A surface that mixes exposed methionines and leucines with charged side chains poses a problem of chemistry: a binder must cover the greasy parts without stranding the charges beside them. The target here is a CHRD domain-containing protein from Gemmatimonadota, and the site spans several strands and their neighbouring loops. All structures and binding effects described here are computed, and none is measured.

Target sequence: MKTTVVLSLGVALTLAAGRHVAWDGMVMGVGGSKLRGEVEMVAGKTPGTTAVEVSFARDAAGAIRPWHVHVGSCAKGGPVLGAASAYPVLRVDGKGAAGGKATLRLALPDSGSFYVNVHESSSAMAKIVACGDLLLEE

Starting design, a helical minibinder of 82 residues: DERRRLRREIQQQQREFARVLQRLRPQNPPVVQLYLDYLSDQYRRVLRSGDATPEQLRRFLRRHRRHFRHFLRQLRERYRRR

The binder meets the target with its second and third helices. Each variant adds mutations to the incumbent, the best design so far, and is compared with it. The starting design is the first incumbent.

Q: Is the D41Q variant predicted to bind better than, worse than or the same as the incumbent?

A: Worse. Asp41, on binder helix 2, forms salt bridges with target Arg36 and Arg58, whereas neutral glutamine only hydrogen-bonds to Arg36. Binder Tyr38 also loses target Arg36, and binder Gln42 loses target Glu38. The charge pairing seems to be given up with too little in return.

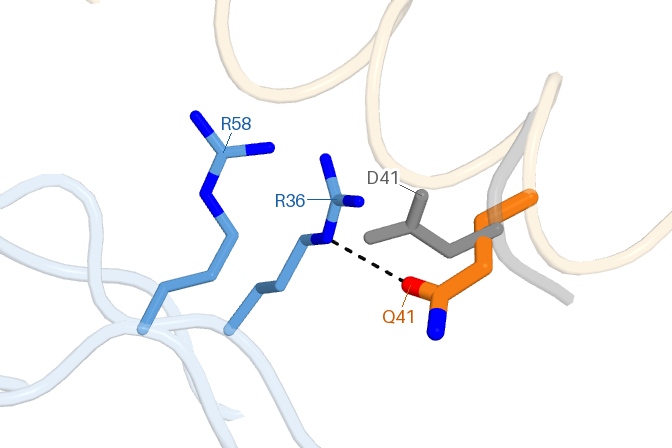
D41Q beside target Arg36 and Arg58, with the old side chain gray, the new one orange and target residues blue. These views use one predicted model apiece and draw its polar contacts as dashes; only those that persist from model to model count as bonds in the text.

Q: Which way does predicted affinity move with Y38N?

A: It stays about put. Tyr38, on binder helix 2, lies against target Met26, Met28 and Arg36. The smaller asparagine keeps the last two, and binder His64 picks up Met26, which may compensate, although binder Gln42 loses its hydrogen bond. The incumbent stays.

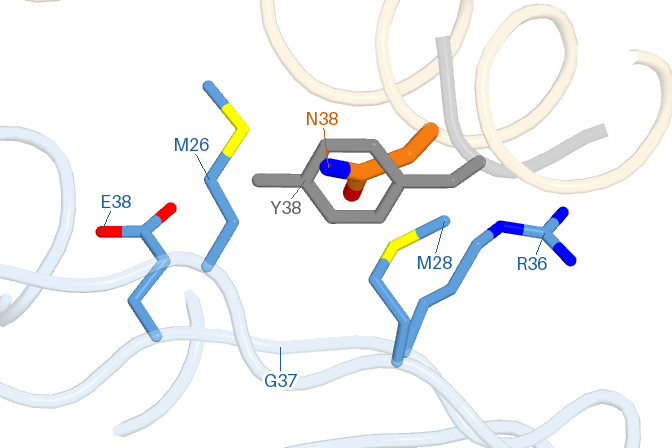
Y38N with target Met26, Met28, Arg36 and Glu38.

Q: Is the combination of L34Y, D37P, R59L and R63K predicted to be affinity-enhancing, affinity-reducing or affinity-neutral?

A: Strongly affinity-reducing. Binder Leu34 rests on target Met28, Gly29 and Lys34, but tyrosine reaches only Gly29. On helix 3, Leu59 gives up the salt bridge to target Glu137, and Lys63 pairs with target Glu38 instead of Asp24. Proline may also distort helix 2. No single mutation can be blamed.

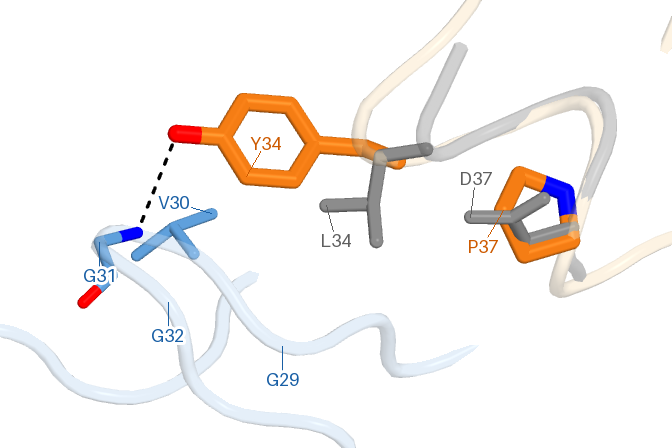
L34Y and D37P near target Gly29 and Val30, with the old binder laid onto the new pose.

Q: Do Y38K, A52I, R66K and Q74R together make predicted binding better, worse or the same?

A: Far worse, and the binder can no longer be placed with confidence. Lysine replaces the binder ring beside target Arg36, possibly bringing repulsion, and another replaces binder Arg66, which paired with target Asp24. Binder positions 52, in a loop, and 74 had little or no contact. The effects cannot be separated.

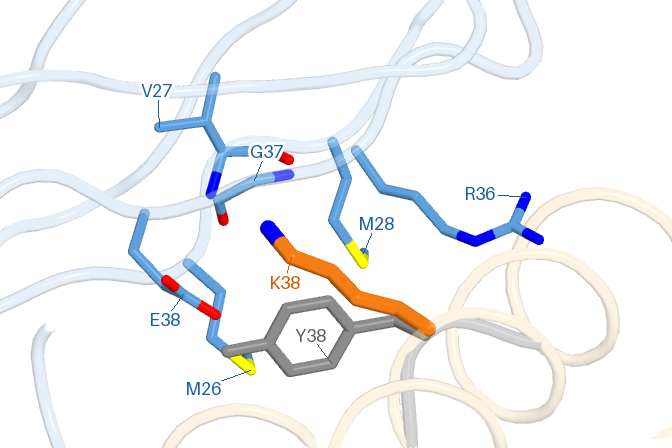
Y38K laid onto the earlier pose, near target Met26, Met28 and Arg36.

Q: In which direction does D41W send predicted affinity?

A: Hardly anywhere, so the incumbent stays. Tryptophan forfeits the salt bridges but lies against target Arg36 and Gly37, while binder Tyr38 gains a hydrogen bond to the Gly37 backbone. A broad ring can apparently make up for the missing charge where glutamine cannot.

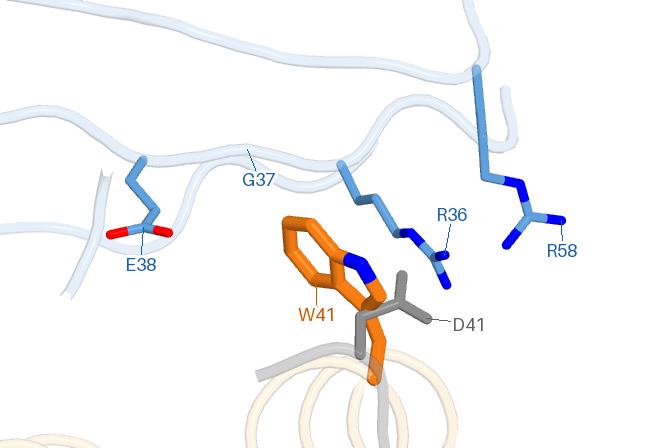
D41W with target Arg36, Gly37 and Arg58.

Q: How would you categorise the predicted effect on affinity of R45A, S49A, R58E and R76A?

A: Roughly neutral, and the mutations are not kept. Binder Arg45 touches target Val5, and alanine touches Val6 instead. The other three positions have no lasting contact before or after, which probably explains the tolerance.

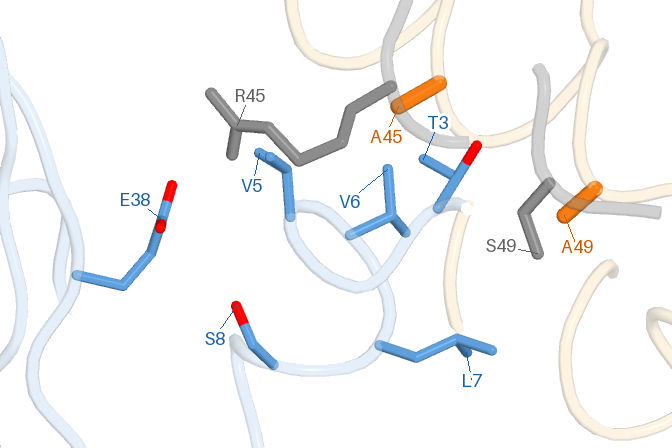
R45A and S49A near target Val5 and Val6.

Q: Is R66Y better, worse or the same for predicted binding?

A: Far worse. Arg66, on binder helix 3, forms a salt bridge with target Asp24 and lies along Leu135 and Glu137. Tyrosine touches target Leu135 and Glu138 and hydrogen-bonds to the Leu136 backbone, but the bridge goes and the binder shifts. This acidic patch seems to favor arginine's positive charge.

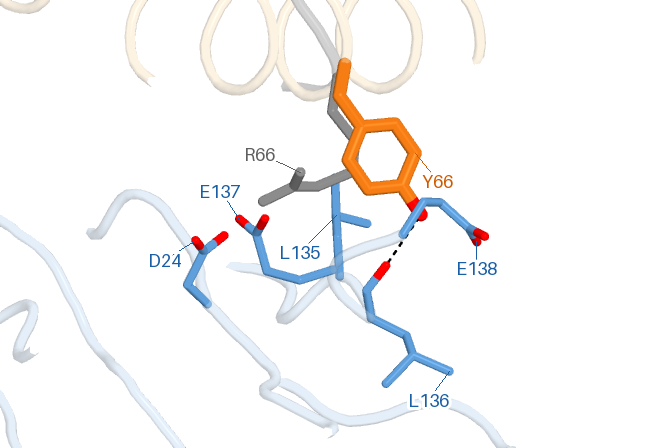
R66Y with target Asp24 and Leu135 through Glu138.

Q: Where does predicted affinity go with V31A, L34Y, L61I and H67N?

A: Sharply downward, with no reliable binding mode. Binder Val31 and Leu61 had no stable contacts, but His67 hydrogen-bonded to target Asp24 and sat against Gly25, Met26 and Leu135. The shorter asparagine may not manage both jobs, though L34Y is an equally plausible cause.

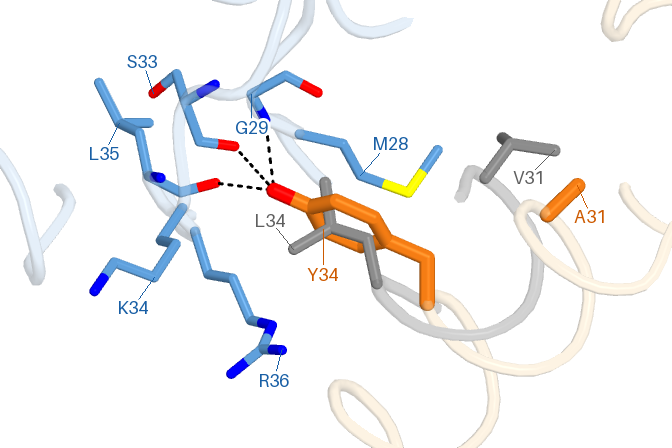
L34Y and V31A near target Met28, Gly29 and Lys34.

Q: Is R59E predicted to enhance affinity, reduce it or leave it alone?

A: To reduce it greatly, leaving the placement uncertain. Binder Arg59 forms a salt bridge with target Glu137. Glutamate would put acid against acid, so repulsion is a likely explanation.

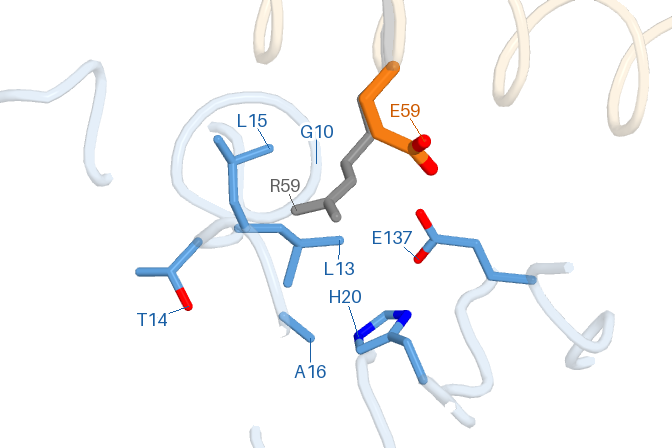
R59E laid onto the earlier pose, near target Leu13, His20 and Glu137.

Q: Does V31R come out better than, worse than or the same as the incumbent in predicted binding?

A: Better. Val31, on binder helix 2, makes no lasting contact. Arginine reaches across to lie on target Met28 and hydrogen-bond to the Gly29 backbone, although binder Tyr38 lets go of Met28. A long side chain with a polar tip seems to suit this edge of the site. This variant becomes the incumbent.

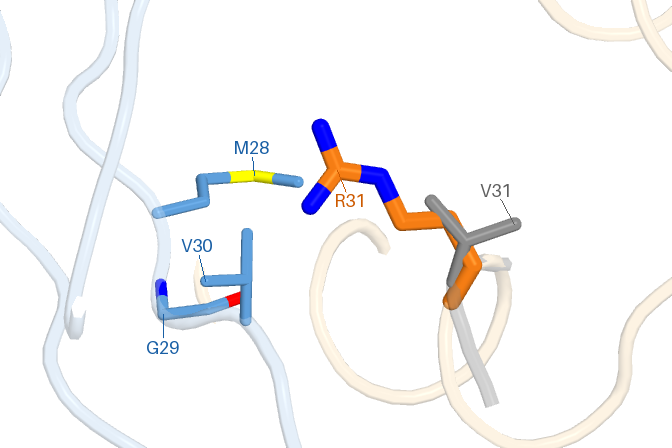
V31R with target Met28, Gly29 and Val30.

Q: Which way do L24V, L39A, R44G and Q74V move predicted affinity?

A: Upward. None of the new side chains holds a contact with the target, and of the old ones only Gln74 grazed it, at Asp133. Elsewhere, binder Phe71 settles on target Met26, while binder Tyr35 leaves Met28 and binder His67 leaves Leu135. The contacts do not clearly explain the gain or single out a mutation. All four join Arg31 in the new incumbent.

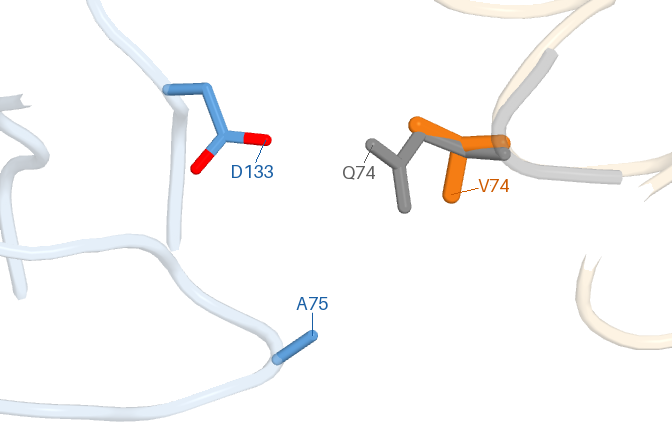
Q74V near target Ala75 and Asp133.

Q: Would you class R31L as enhancing, reducing or neutral for predicted affinity?

A: Strongly reducing. Leucine only brushes target Met28 and has no side-chain donor for the Gly29 backbone. The binder shifts, its Phe71 leaves target Met26, and its Arg63 loses a salt bridge with target Glu40. Taken with valine, this suggests that position 31 needs reach and hydrogen bonding more than grease.

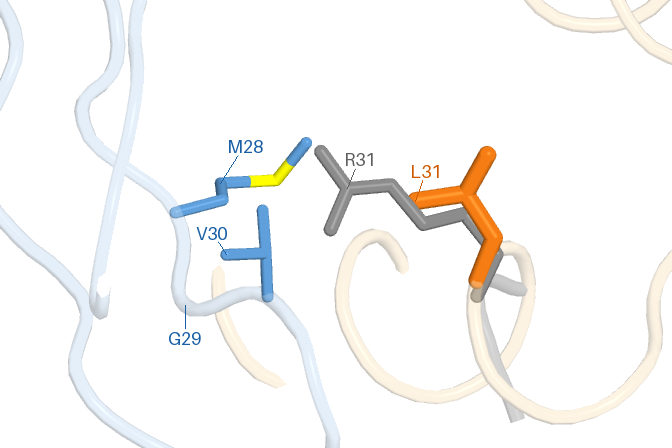
R31L with target Met28, Gly29 and Val30.

Q: With Y35I, Y38L, R59E and H70K, is predicted binding better, worse or the same?

A: Far worse, and no dependable complex emerges. Both binder tyrosines covered target Met26, and binder His70, on helix 3, hydrogen-bonded to target Asp133 while resting on Leu135. R59E was damaging alone earlier, but binder Arg59 now only skims target Val11, so the cause remains open.

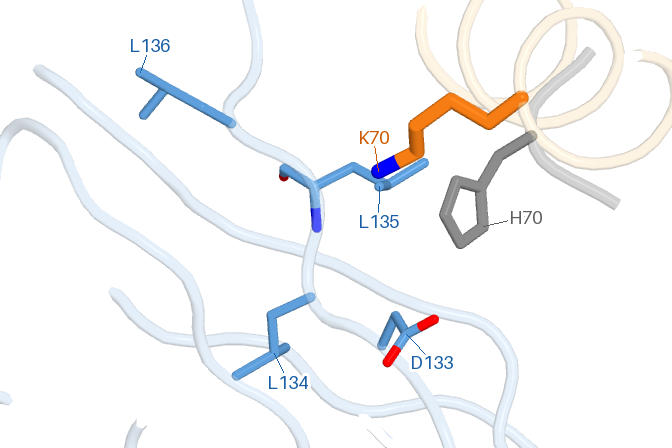
H70K laid onto the earlier pose, near target Asp133 and Leu135.

Q: What direction does predicted affinity take with Q42N?

A: It barely moves. Binder Gln42 both touches and hydrogen-bonds to target Glu38. The shorter asparagine keeps the hydrogen bond, which may be enough despite some rearrangement along helix 3. The incumbent keeps its glutamine.

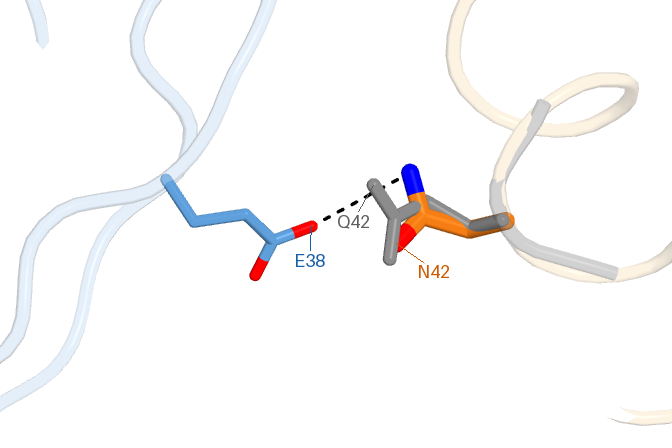
Q42N with target Glu38.

Q: Is H70I expected to be affinity-enhancing, affinity-reducing or affinity-neutral?

A: Severely affinity-reducing, with no trustworthy pose. Isoleucine might suit target Leu135, but it cannot replace histidine's hydrogen bond to target Asp133. Covering that acid without offering it a partner is probably costly.

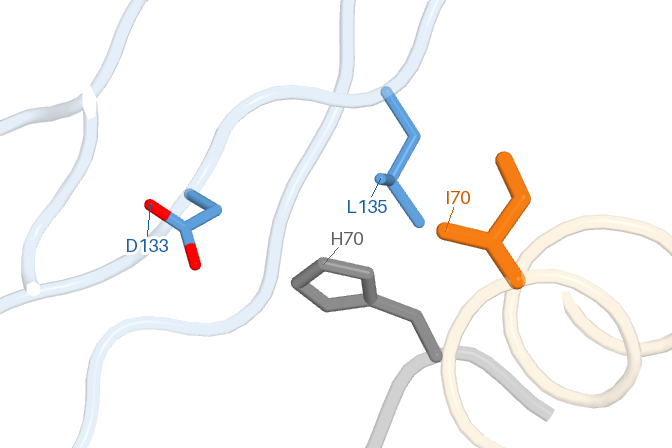
H70I with target Asp133 and Leu135.

Q: Is a variant with Y38R, D41N, H67F and H70F predicted to bind better, worse or the same?

A: Far worse, and its position on the target is uncertain. Phenylalanines keep rings at binder positions 67 and 70 but cannot hydrogen-bond to target Asp24 and Asp133. Beside target Arg36, the binder also loses an acid and gains a like charge. Any of these could contribute.

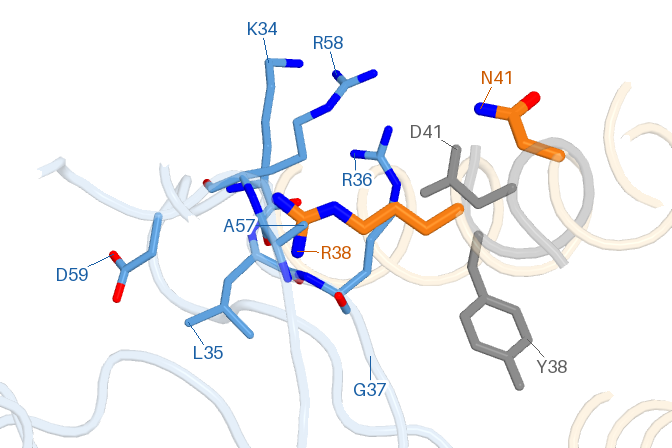
Y38R and D41N laid onto the earlier pose, near target Arg36 and Arg58.

Q: Which way does predicted affinity go with L34M, D41K, H67F and H70I?

A: Steeply downward, without a credible pose. H70I alone does as much, so the others are hard to judge. Binder Lys41 would face target Arg36, and Phe67 would lack the hydrogen bond to target Asp24. Whether methionine can stand in for binder Leu34 is unresolved.

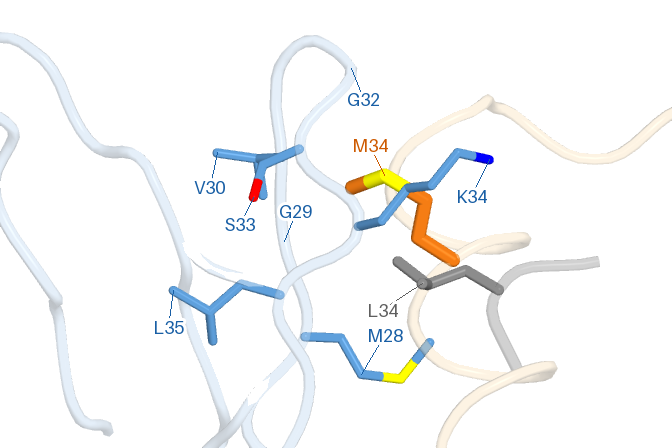
L34M laid onto the earlier pose, near target Met28, Gly29 and Lys34.

Q: How should the predicted effect on affinity of Y35R, Y38A, R63E and F71L be categorised?

A: Heavily reducing, with the binding mode in doubt. The binder's aromatic cover over target Met26 is removed, and glutamate replaces binder Arg63, which formed salt bridges with target Asp24 and Glu40. Lost packing and repulsion are both plausible, and neither is isolated.

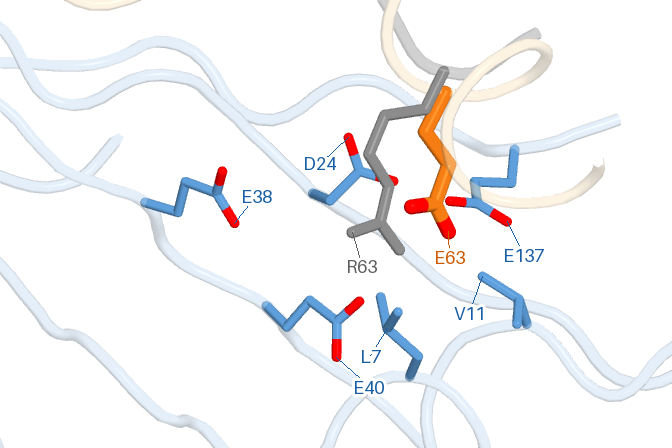
R63E laid onto the earlier pose, near target Asp24, Glu38 and Glu40.

The best design overall carries V31R together with L24V, L39A, R44G and Q74V. It is predicted to bind better than the starting design, and its interface is modelled with confidence.

Final sequence: DERRRLRREIQQQQREFARVLQRVRPQNPPRVQLYLDYASDQYGRVLRSGDATPEQLRRFLRRHRRHFRHFLRVLRERYRRR

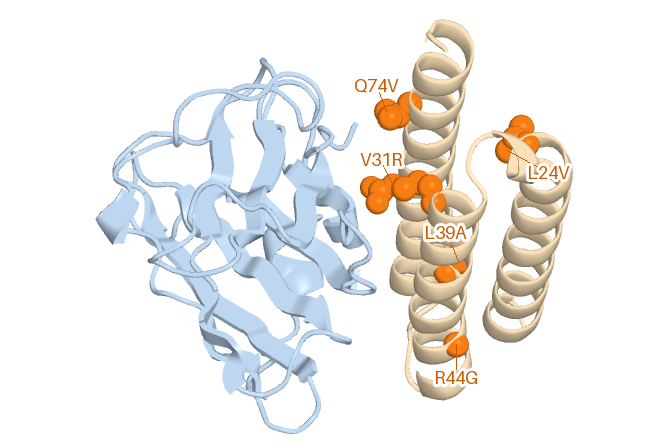
The final complex, with the target pale blue, the binder pale orange and side chains that differ from the start as orange spheres.

On binder helix 2, the predictions favor arginine at 31, spanning target Met28 to the Gly29 backbone, with Leu34 alongside. Binder Tyr35 and Tyr38, joined by Phe71 from helix 3, cover target Met26, though asparagine is tolerated at 38. Position 41 does best with an acid or a broad ring against target Arg36, and either amide at 42 serves target Glu38.

On helix 3, the predictions favor positive charges and hydrogen-bond donors facing the target's acids: binder Arg63, Arg66 and His67 around target Asp24, and binder His70 at target Asp133. Single mutations support the choices at 66 and 70, while the case for 63 and 67 rests on contacts and combined changes.

They argue against leucine at 31, glutamine at 41, glutamate at 59, tyrosine at 66 and a purely greasy side chain at 70. In these models, the target wants its hydrophobic patches covered by side chains that also satisfy the polar groups next to them.